Biochemist: The site on this bacterial DUF4442 domain-containing protein is a largely helical surface where leucine, isoleucine and aromatic rings lie beside lysine and arginine. How does a minibinder cover the greasy parts while accommodating the charges?

The target: MLSQAFKQTLAMRIFTFFKIPLLSYCKPWVVKLEPNYCEAVIPLNKRTRNHVKSLYFGALAIGADMAAGAFLMDTIRRSGQKVGFIFKDFTADFLKLAKSDVHFICTEGKKVRAVVQKTIQTKKRANTTVNIIAKCPKASGDDIVARFTLTISVKALPL

The starting binder: QDEEEKMIEMLMRIVAMFKDFFFEKAKIAAAAAGGDDEEEIEEIEDKIADKAEELMMELIEKLLN

Structure prediction before any mutation:
Amino acid sequence: MLSQAFKQTLAMRIFTFFKIPLLSYCKPWVVKLEPNYCEAVIPLNKRTRNHVKSLYFGALAIGADMAAGAFLMDTIRRSGQKVGFIFKDFTADFLKLAKSDVHFICTEGKKVRAVVQKTIQTKKRANTTVNIIAKCPKASGDDIVARFTLTISVKALPL
Amino acid sequence: QDEEEKMIEMLMRIVAMFKDFFFEKAKIAAAAAGGDDEEEIEEIEDKIADKAEELMMELIEKLLN
Repeated sequence: MLSQAFKQTLAMRIFTFFKIPLLSYCKPWVVKLEPNYCEAVIPLNKRTRNHVKSLYFGALAIGADMAAGAFLMDTIRRSGQKVGFIFKDFTADFLKLAKSDVHFICTEGKKVRAVVQKTIQTKKRANTTVNIIAKCPKASGDDIVARFTLTISVKALPL
Repeated sequence: QDEEEKMIEMLMRIVAMFKDFFFEKAKIAAAAAGGDDEEEIEEIEDKIADKAEELMMELIEKLLN
């Protein structure tokens, strides 16, 4: 019996292998994906590190994308509708060096469900902005090492 | 997690083999139709990627249920 986290990780790996090669290259893990809580990991290693052996800032951006994107993909799948999405803008505040595997956390699943429902009902493009935080439990415990905002832009597509 | 990573890597090798197989078939079909434009080939590859993803997700859903 395979865990739900394993199944969600495999789905993420397959999707990104075909659609988002840079994220696939990072070999992400889904720790938990619940209605209002997403936690996903980018491992710190030779694939993802920078010149001082912390997580490369590009991989931090990819991880923030992943945490919001996982909510979005789960929401769209459950809707049974075709919904396209892009990220309209992105902000990052890098607070501490990420010296171990980085956990990306987004708790705004409600906003993601609302924006998806809005584009489905109106047939028009809809936007919402979510917050993501990054932590390195092994290296710095509960300290936040980075904060992000990400504006999700979605549009319902013809069935 | 190390054992789960090994299992995922093995499964992803199978996924990669399916991708390579489908892309090779797509390139042969495009050549037979007289298509040798790099942009046309890329469009075919994108369509195949969409279909391959759908098939792989369906197969995994079947195997896990």

Structural biologist: Every structure and binding outcome here is computed, not measured. Each trial mutates the baseline, the best design so far.

Biochemist: Take E5Y. In the binder's first helix, Glu5 forms a salt bridge with target Arg13, and both hydrogen-bonds to and rests against target Trp29. Is the effect enhancing, neutral or detrimental?

Structural biologist: Neutral, as predicted. Tyr5 keeps only the Trp29 packing, while binder Glu4 gains hydrogen bonds to target Ser3, which may compensate.

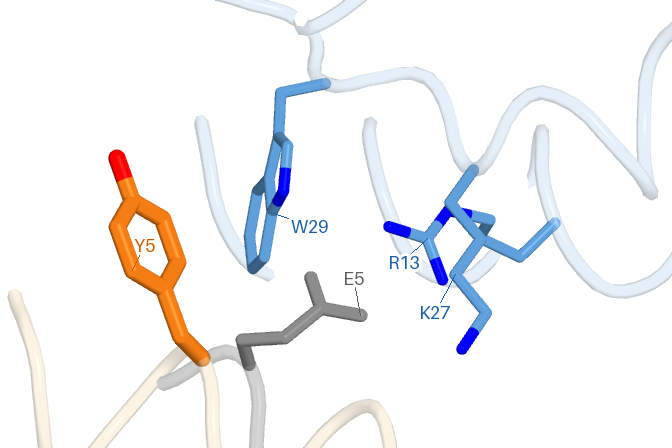
E5Y near target Arg13, Lys27 and Trp29, with the old side chain gray, the new one orange and target residues blue. These views use one predicted model apiece and draw its polar contacts as dashes; a bond that most other predictions lack is treated as absent in the text.

Biochemist: Binder Glu4 lies against target Phe6 and Trp29, and Met56, in the second helix, grazes target Ile14 and Phe18. Where does E4G with M56R stand against the baseline?

Structural biologist: Far behind in predicted binding, with no reliable placement. Glycine may loosen the helix, or arginine may suit the greasy patch poorly.

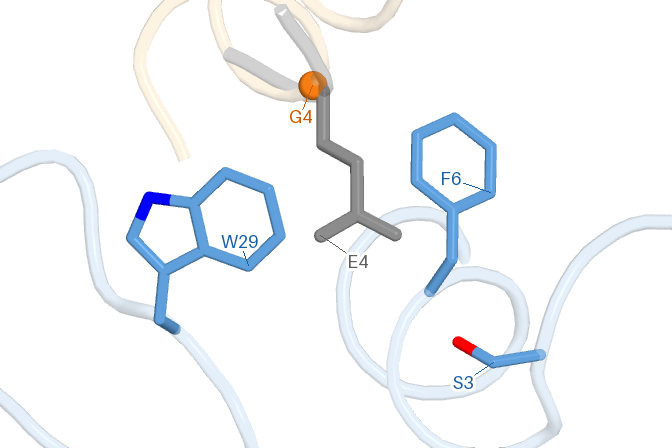
E4G with target Ser3, Phe6 and Trp29.

Biochemist: Binder Met7 touches target Phe6, and Leu64 touches target Leu2 and Lys7. M7Q with L64V: good idea or bad?

Structural biologist: Neither; modelled binding holds steady. Both keep their partners, and Val64 adds a backbone hydrogen bond to Lys7. These positions seem to have some latitude.

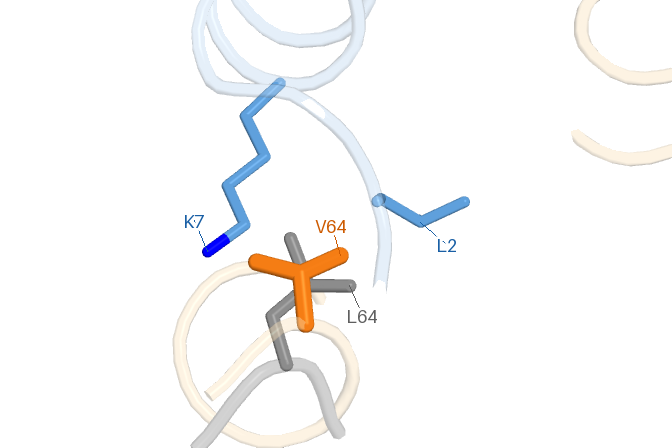
L64V with target Leu2 and Lys7.

Biochemist: Binder Met12 covers target Arg13, Ile14 and Phe17. Binder Glu53 meets target Phe15, Phe18 and Lys19, forming a salt bridge with the lysine. How would you classify M12D with E53I?

Structural biologist: Detrimental in the prediction, and the binding mode is uncertain. Aspartate facing hydrophobic residues is a plausible cause, but the mutations come together.

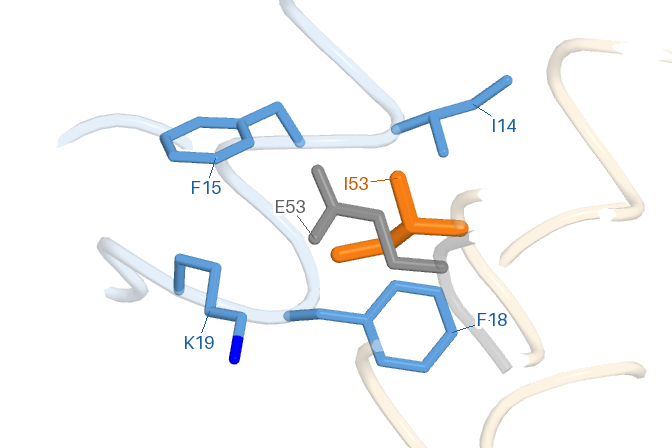
E53I with target Ile14, Phe15, Phe18 and Lys19.

Biochemist: Binder Ala49, in the second helix, only brushes target Phe18. Where does A49I stand?

Structural biologist: Level with the baseline in computed binding. Isoleucine also just brushes the ring, so its bulk apparently buys little.

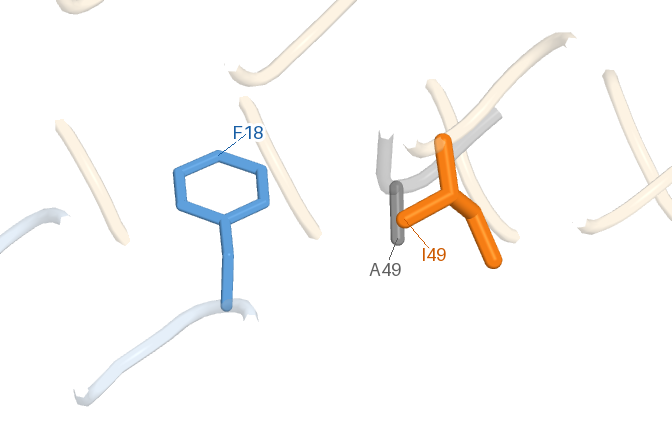
A49I with target Phe18.

Biochemist: Back to binder Glu5, partner of target Arg13 and Trp29. Is E5K a good idea?

Structural biologist: Predicted binding stays much the same. Lys5 keeps the Trp29 packing without the polar bonds, and binder Glu4 again finds target Ser3. Even charge reversal passes, so the salt bridge looks dispensable.

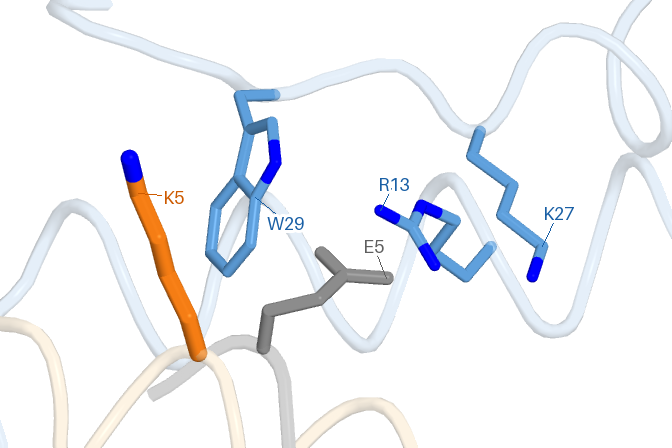
E5K with target Arg13, Lys27 and Trp29.

Biochemist: Binder Gln1, at the chain's tip, touches target Trp29, as Glu5 does. Does Q1F with E5W enhance binding, harm it or neither?

Structural biologist: It is predicted to harm it. Phe1 finds no stable partner, while Trp5 lies against target Trp29 and Pro43 and loses the Arg13 bridge. Tyrosine and lysine lost that too, so I suspect tryptophan's bulk or the unpartnered phenylalanine.

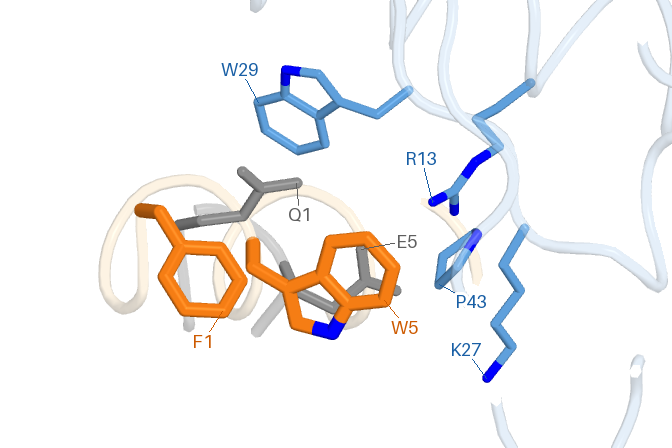
E5W and Q1F with target Arg13, Lys27, Trp29 and Pro43.

Biochemist: Binder Glu53 spans target Phe15, Phe18 and its salt-bridge partner Lys19, while binder Ile60 meets target Leu10 and Ile14. Where does E53I with I60M land?

Structural biologist: Ahead in predicted binding, and both mutations enter the baseline. Ile53 keeps all that packing without the bridge, and Met60 keeps Leu10 but leaves Ile14. Binder Ala49 now reaches Phe18, and binder Asn65 hydrogen-bonds to target Lys7. A hydrocarbon side chain plausibly suits those rings better than a carboxylate, though neither mutation is isolated.

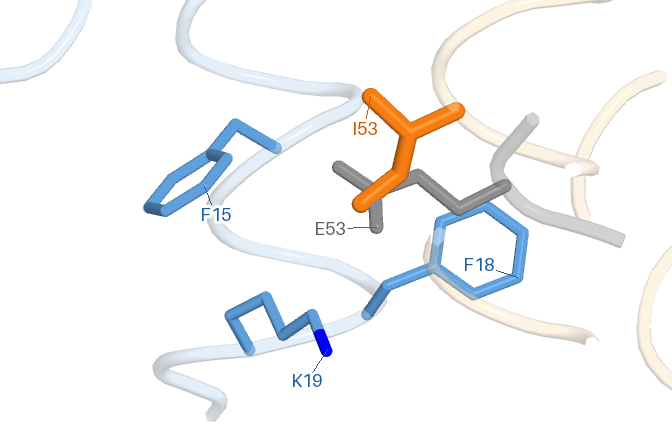
E53I with target Phe15, Phe18 and Lys19.

Biochemist: In the first helix, binder Val15 sits against target Ile14, Phe17 and Phe18, while Ile28 has no lasting target contact. V15M with I28K: good or bad?

Structural biologist: Bad; modelled binding drops. Met15 keeps the same partners and Lys28 has none, so the contacts don't explain it. Methionine may crowd the patch, or lysine may disturb the binder's fold.

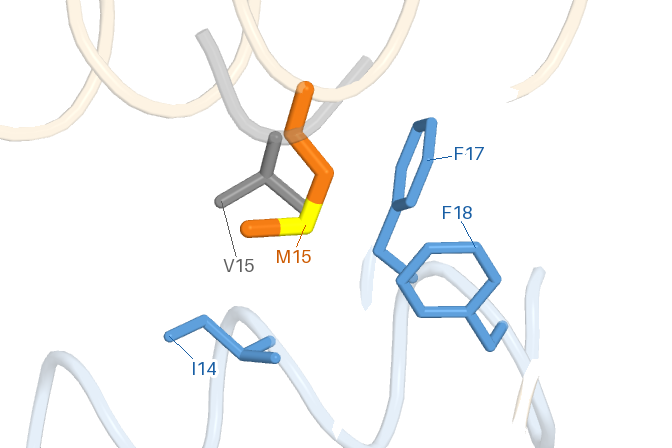
V15M with target Ile14, Phe17 and Phe18.

Biochemist: Binder Ile8 nestles among target Phe6, Thr9, Arg13 and Trp29. What is the effect of I8M with V15M, again at the Ile14, Phe17 and Phe18 patch?

Structural biologist: Detrimental, by prediction. Met8 adds target Leu10 and Met15 keeps its partners, but binder Glu5 loses its polar bonds. V15M is common to both setbacks, which casts suspicion on it.

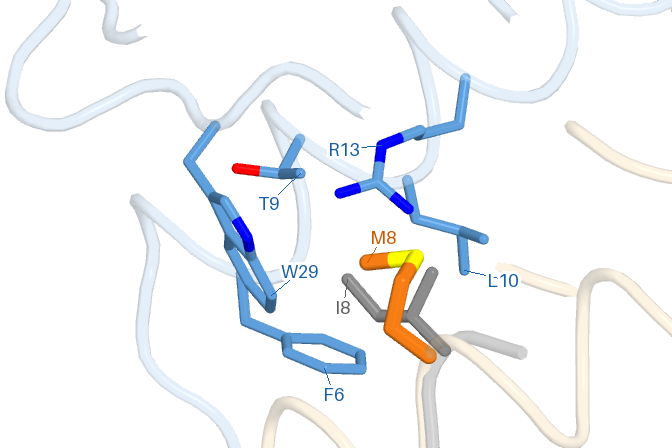
I8M with target Phe6, Thr9, Leu10, Arg13 and Trp29.

Biochemist: Binder Met12 lies across target Arg13, Ile14 and Phe17. Where does M12E alone stand?

Structural biologist: Far behind the baseline in computed binding. Glu12 forms salt bridges with target Arg13 and Lys27 but abandons Ile14 and Phe17, and binder Glu5 loses its own Arg13 bridge. The new charge pairs apparently cannot replace hydrophobic cover.

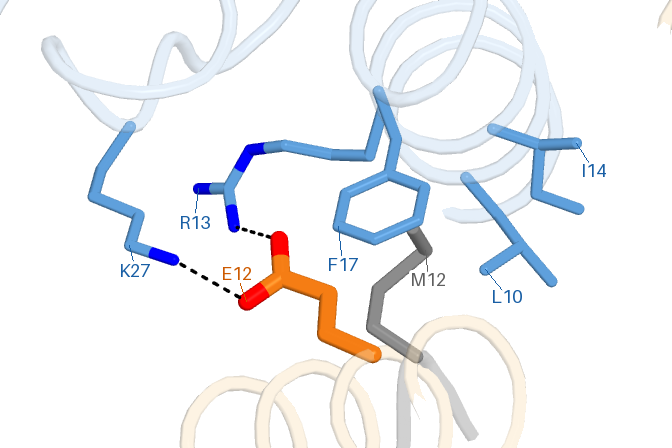
M12E with target Leu10, Arg13, Ile14, Phe17 and Lys27.

Biochemist: Binder Met7 now touches target Leu2 and Phe6. Is M7I a good idea together with M12E, at that same Arg13, Ile14 and Phe17 site?

Structural biologist: A bad one; predicted binding falls sharply, and no trustworthy complex emerges. M12E does great damage alone, so this says little about Ile7.

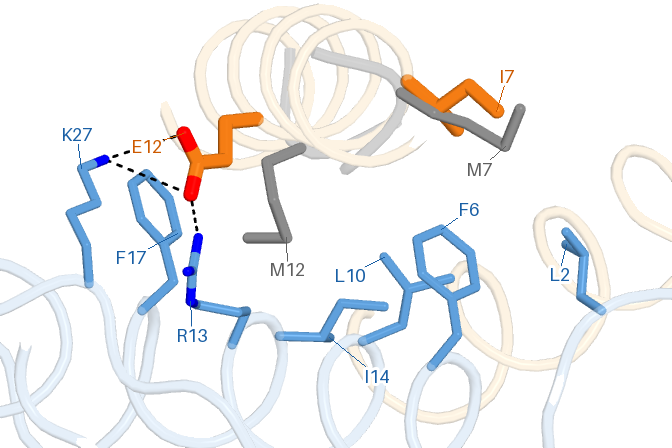
M12E and M7I with target Leu2, Phe6, Leu10, Arg13, Ile14, Phe17 and Lys27.

Biochemist: Binder Met56 rests on target Ile14. How do you classify M56F?

Structural biologist: Enhancing in the prediction, so it joins the baseline. Phe56 still meets Ile14, while binder Met60 gains target Lys7 and binder Val15 loses Ile14. A broad, rigid ring may cover the isoleucine better than flexible methionine.

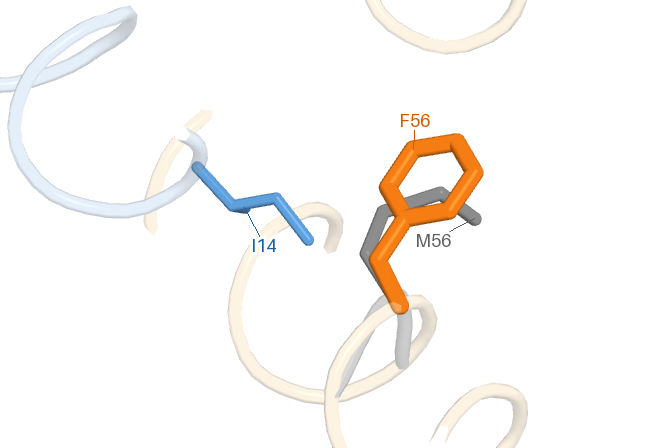
M56F with target Ile14.

Biochemist: Binder Ile8 still meets target Phe6, Thr9, Arg13 and Trp29. Where does I8M stand by itself?

Structural biologist: Level in modelled binding. Met8 keeps these partners and adds target Leu10, so either hydrophobic side chain seems to serve. That points further to V15M in the earlier pair, although the baseline has since changed.

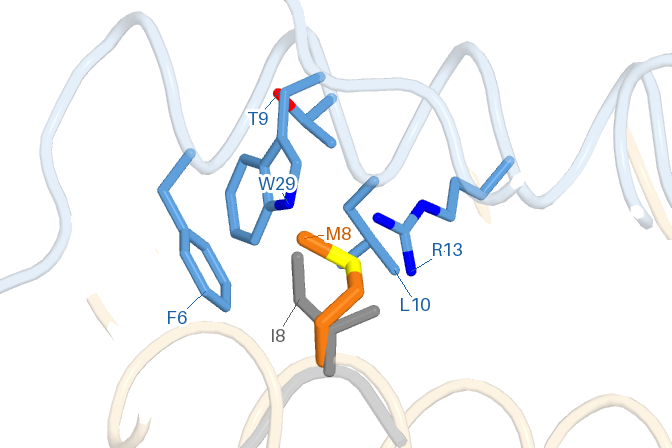
I8M with target Phe6, Thr9, Leu10, Arg13 and Trp29.

Biochemist: The binder's own Lys27, in the first helix, has no persistent target contact. K27E: good idea or bad?

Structural biologist: Neither; expected binding holds. Glu27 also stays clear of the target, presumably why its charge matters little.

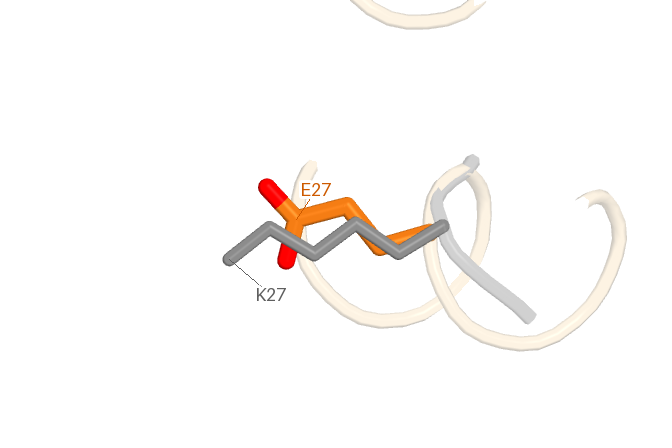
K27E, with no target residue close enough to draw.

Biochemist: Binder Glu4 touches target Phe6 and Trp29, and the binder's Lys19 lies along target Phe17 and Phe18. What is the effect of E4D with K19H?

Structural biologist: Detrimental to predicted binding. Both keep their partners, while binder Phe56 gains target Phe18 and binder Met60 loses target Lys7. The shorter side chains may fit less well, but I can't apportion blame.

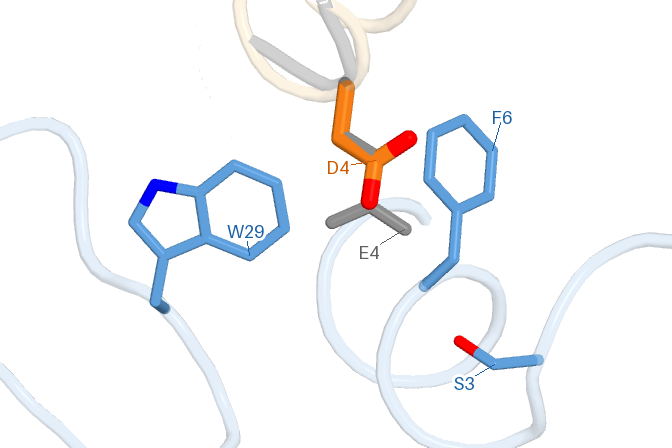
E4D with target Ser3, Phe6 and Trp29.

Biochemist: Staying with binder Lys19 on target Phe17 and Phe18, where does K19I stand?

Structural biologist: Far behind in computed binding. Ile19 touches the same rings, so the contacts offer no explanation. Lysine's reach or positive charge may matter beside aromatic faces, which would also fit the histidine result.

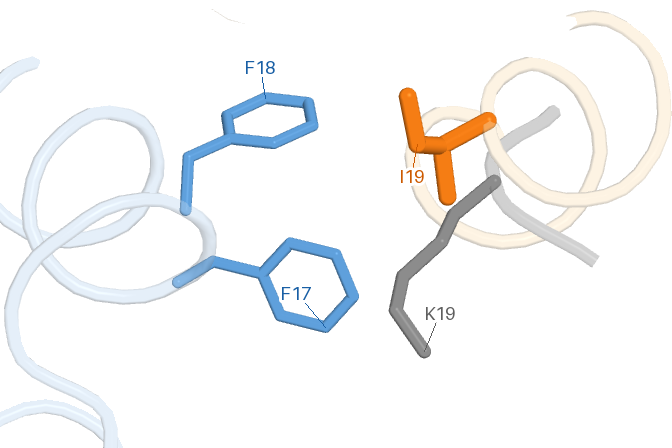
K19I with target Phe17 and Phe18.

Biochemist: Binder Ala16, in the first helix, touches target Phe17. Is A16S good or bad?

Structural biologist: Neither, really; predicted binding barely moves. Ser16 keeps the contact, probably because it is nearly as small.

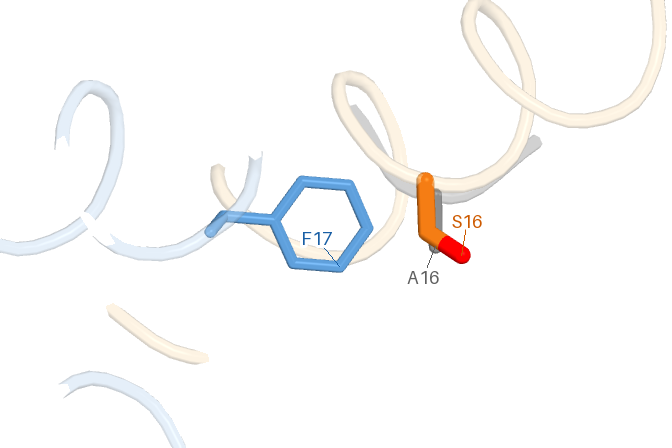
A16S with target Phe17.

Biochemist: Binder Ala52, in the second helix, sits against target Phe18. Is A52L enhancing, neutral or detrimental?

Structural biologist: Enhancing, as modelled, and it is kept. Leu52 has the same partner and likely covers more of the ring than a methyl group can.

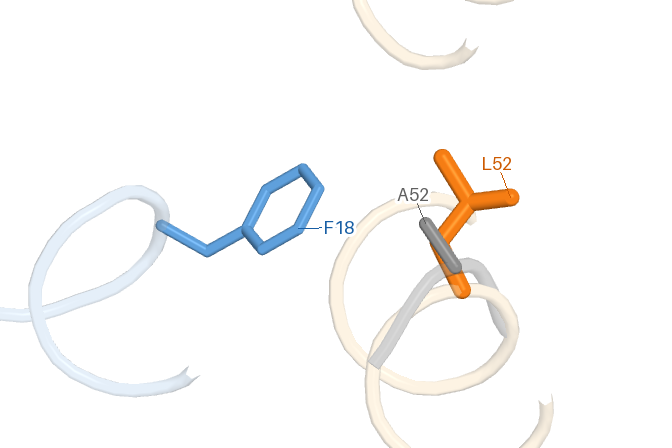
A52L with target Phe18.

Biochemist: Which design is best overall?

Structural biologist: The one carrying A52L, E53I, M56F and I60M, all in the second helix. Its predicted binding is far better than the starting design's, and its interface is modelled with confidence.

Its sequence: QDEEEKMIEMLMRIVAMFKDFFFEKAKIAAAAAGGDDEEEIEEIEDKIADKLIELFMELMEKLLN

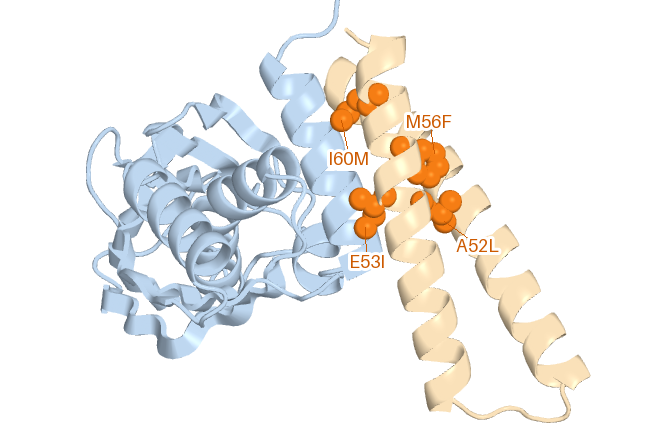
The final complex, with the target pale blue, the binder pale orange and side chains that differ from the start as orange spheres.

Biochemist: So what does this target want from a binder?

Structural biologist: The predictions favor hydrophobic cover over the target's Leu10, Ile14, Phe17 and Phe18. On the binder's second helix, that means leucine at 52 against Phe18, phenylalanine at 56 against Ile14, and isoleucine at 53 together with methionine at 60. On the first, they favor isoleucine or methionine at 8, methionine at 12, a small residue at 16, lysine at 19 and, less certainly, compact valine at 15. Position 5 tolerates glutamate, tyrosine or lysine against target Trp29.

They argue most strongly against an acid at binder position 12, even one that makes salt bridges, and against isoleucine at 19. The pairs Q1F with E5W, E4G with M56R, and E4D with K19H are also best avoided, though the responsible mutation in each remains uncertain.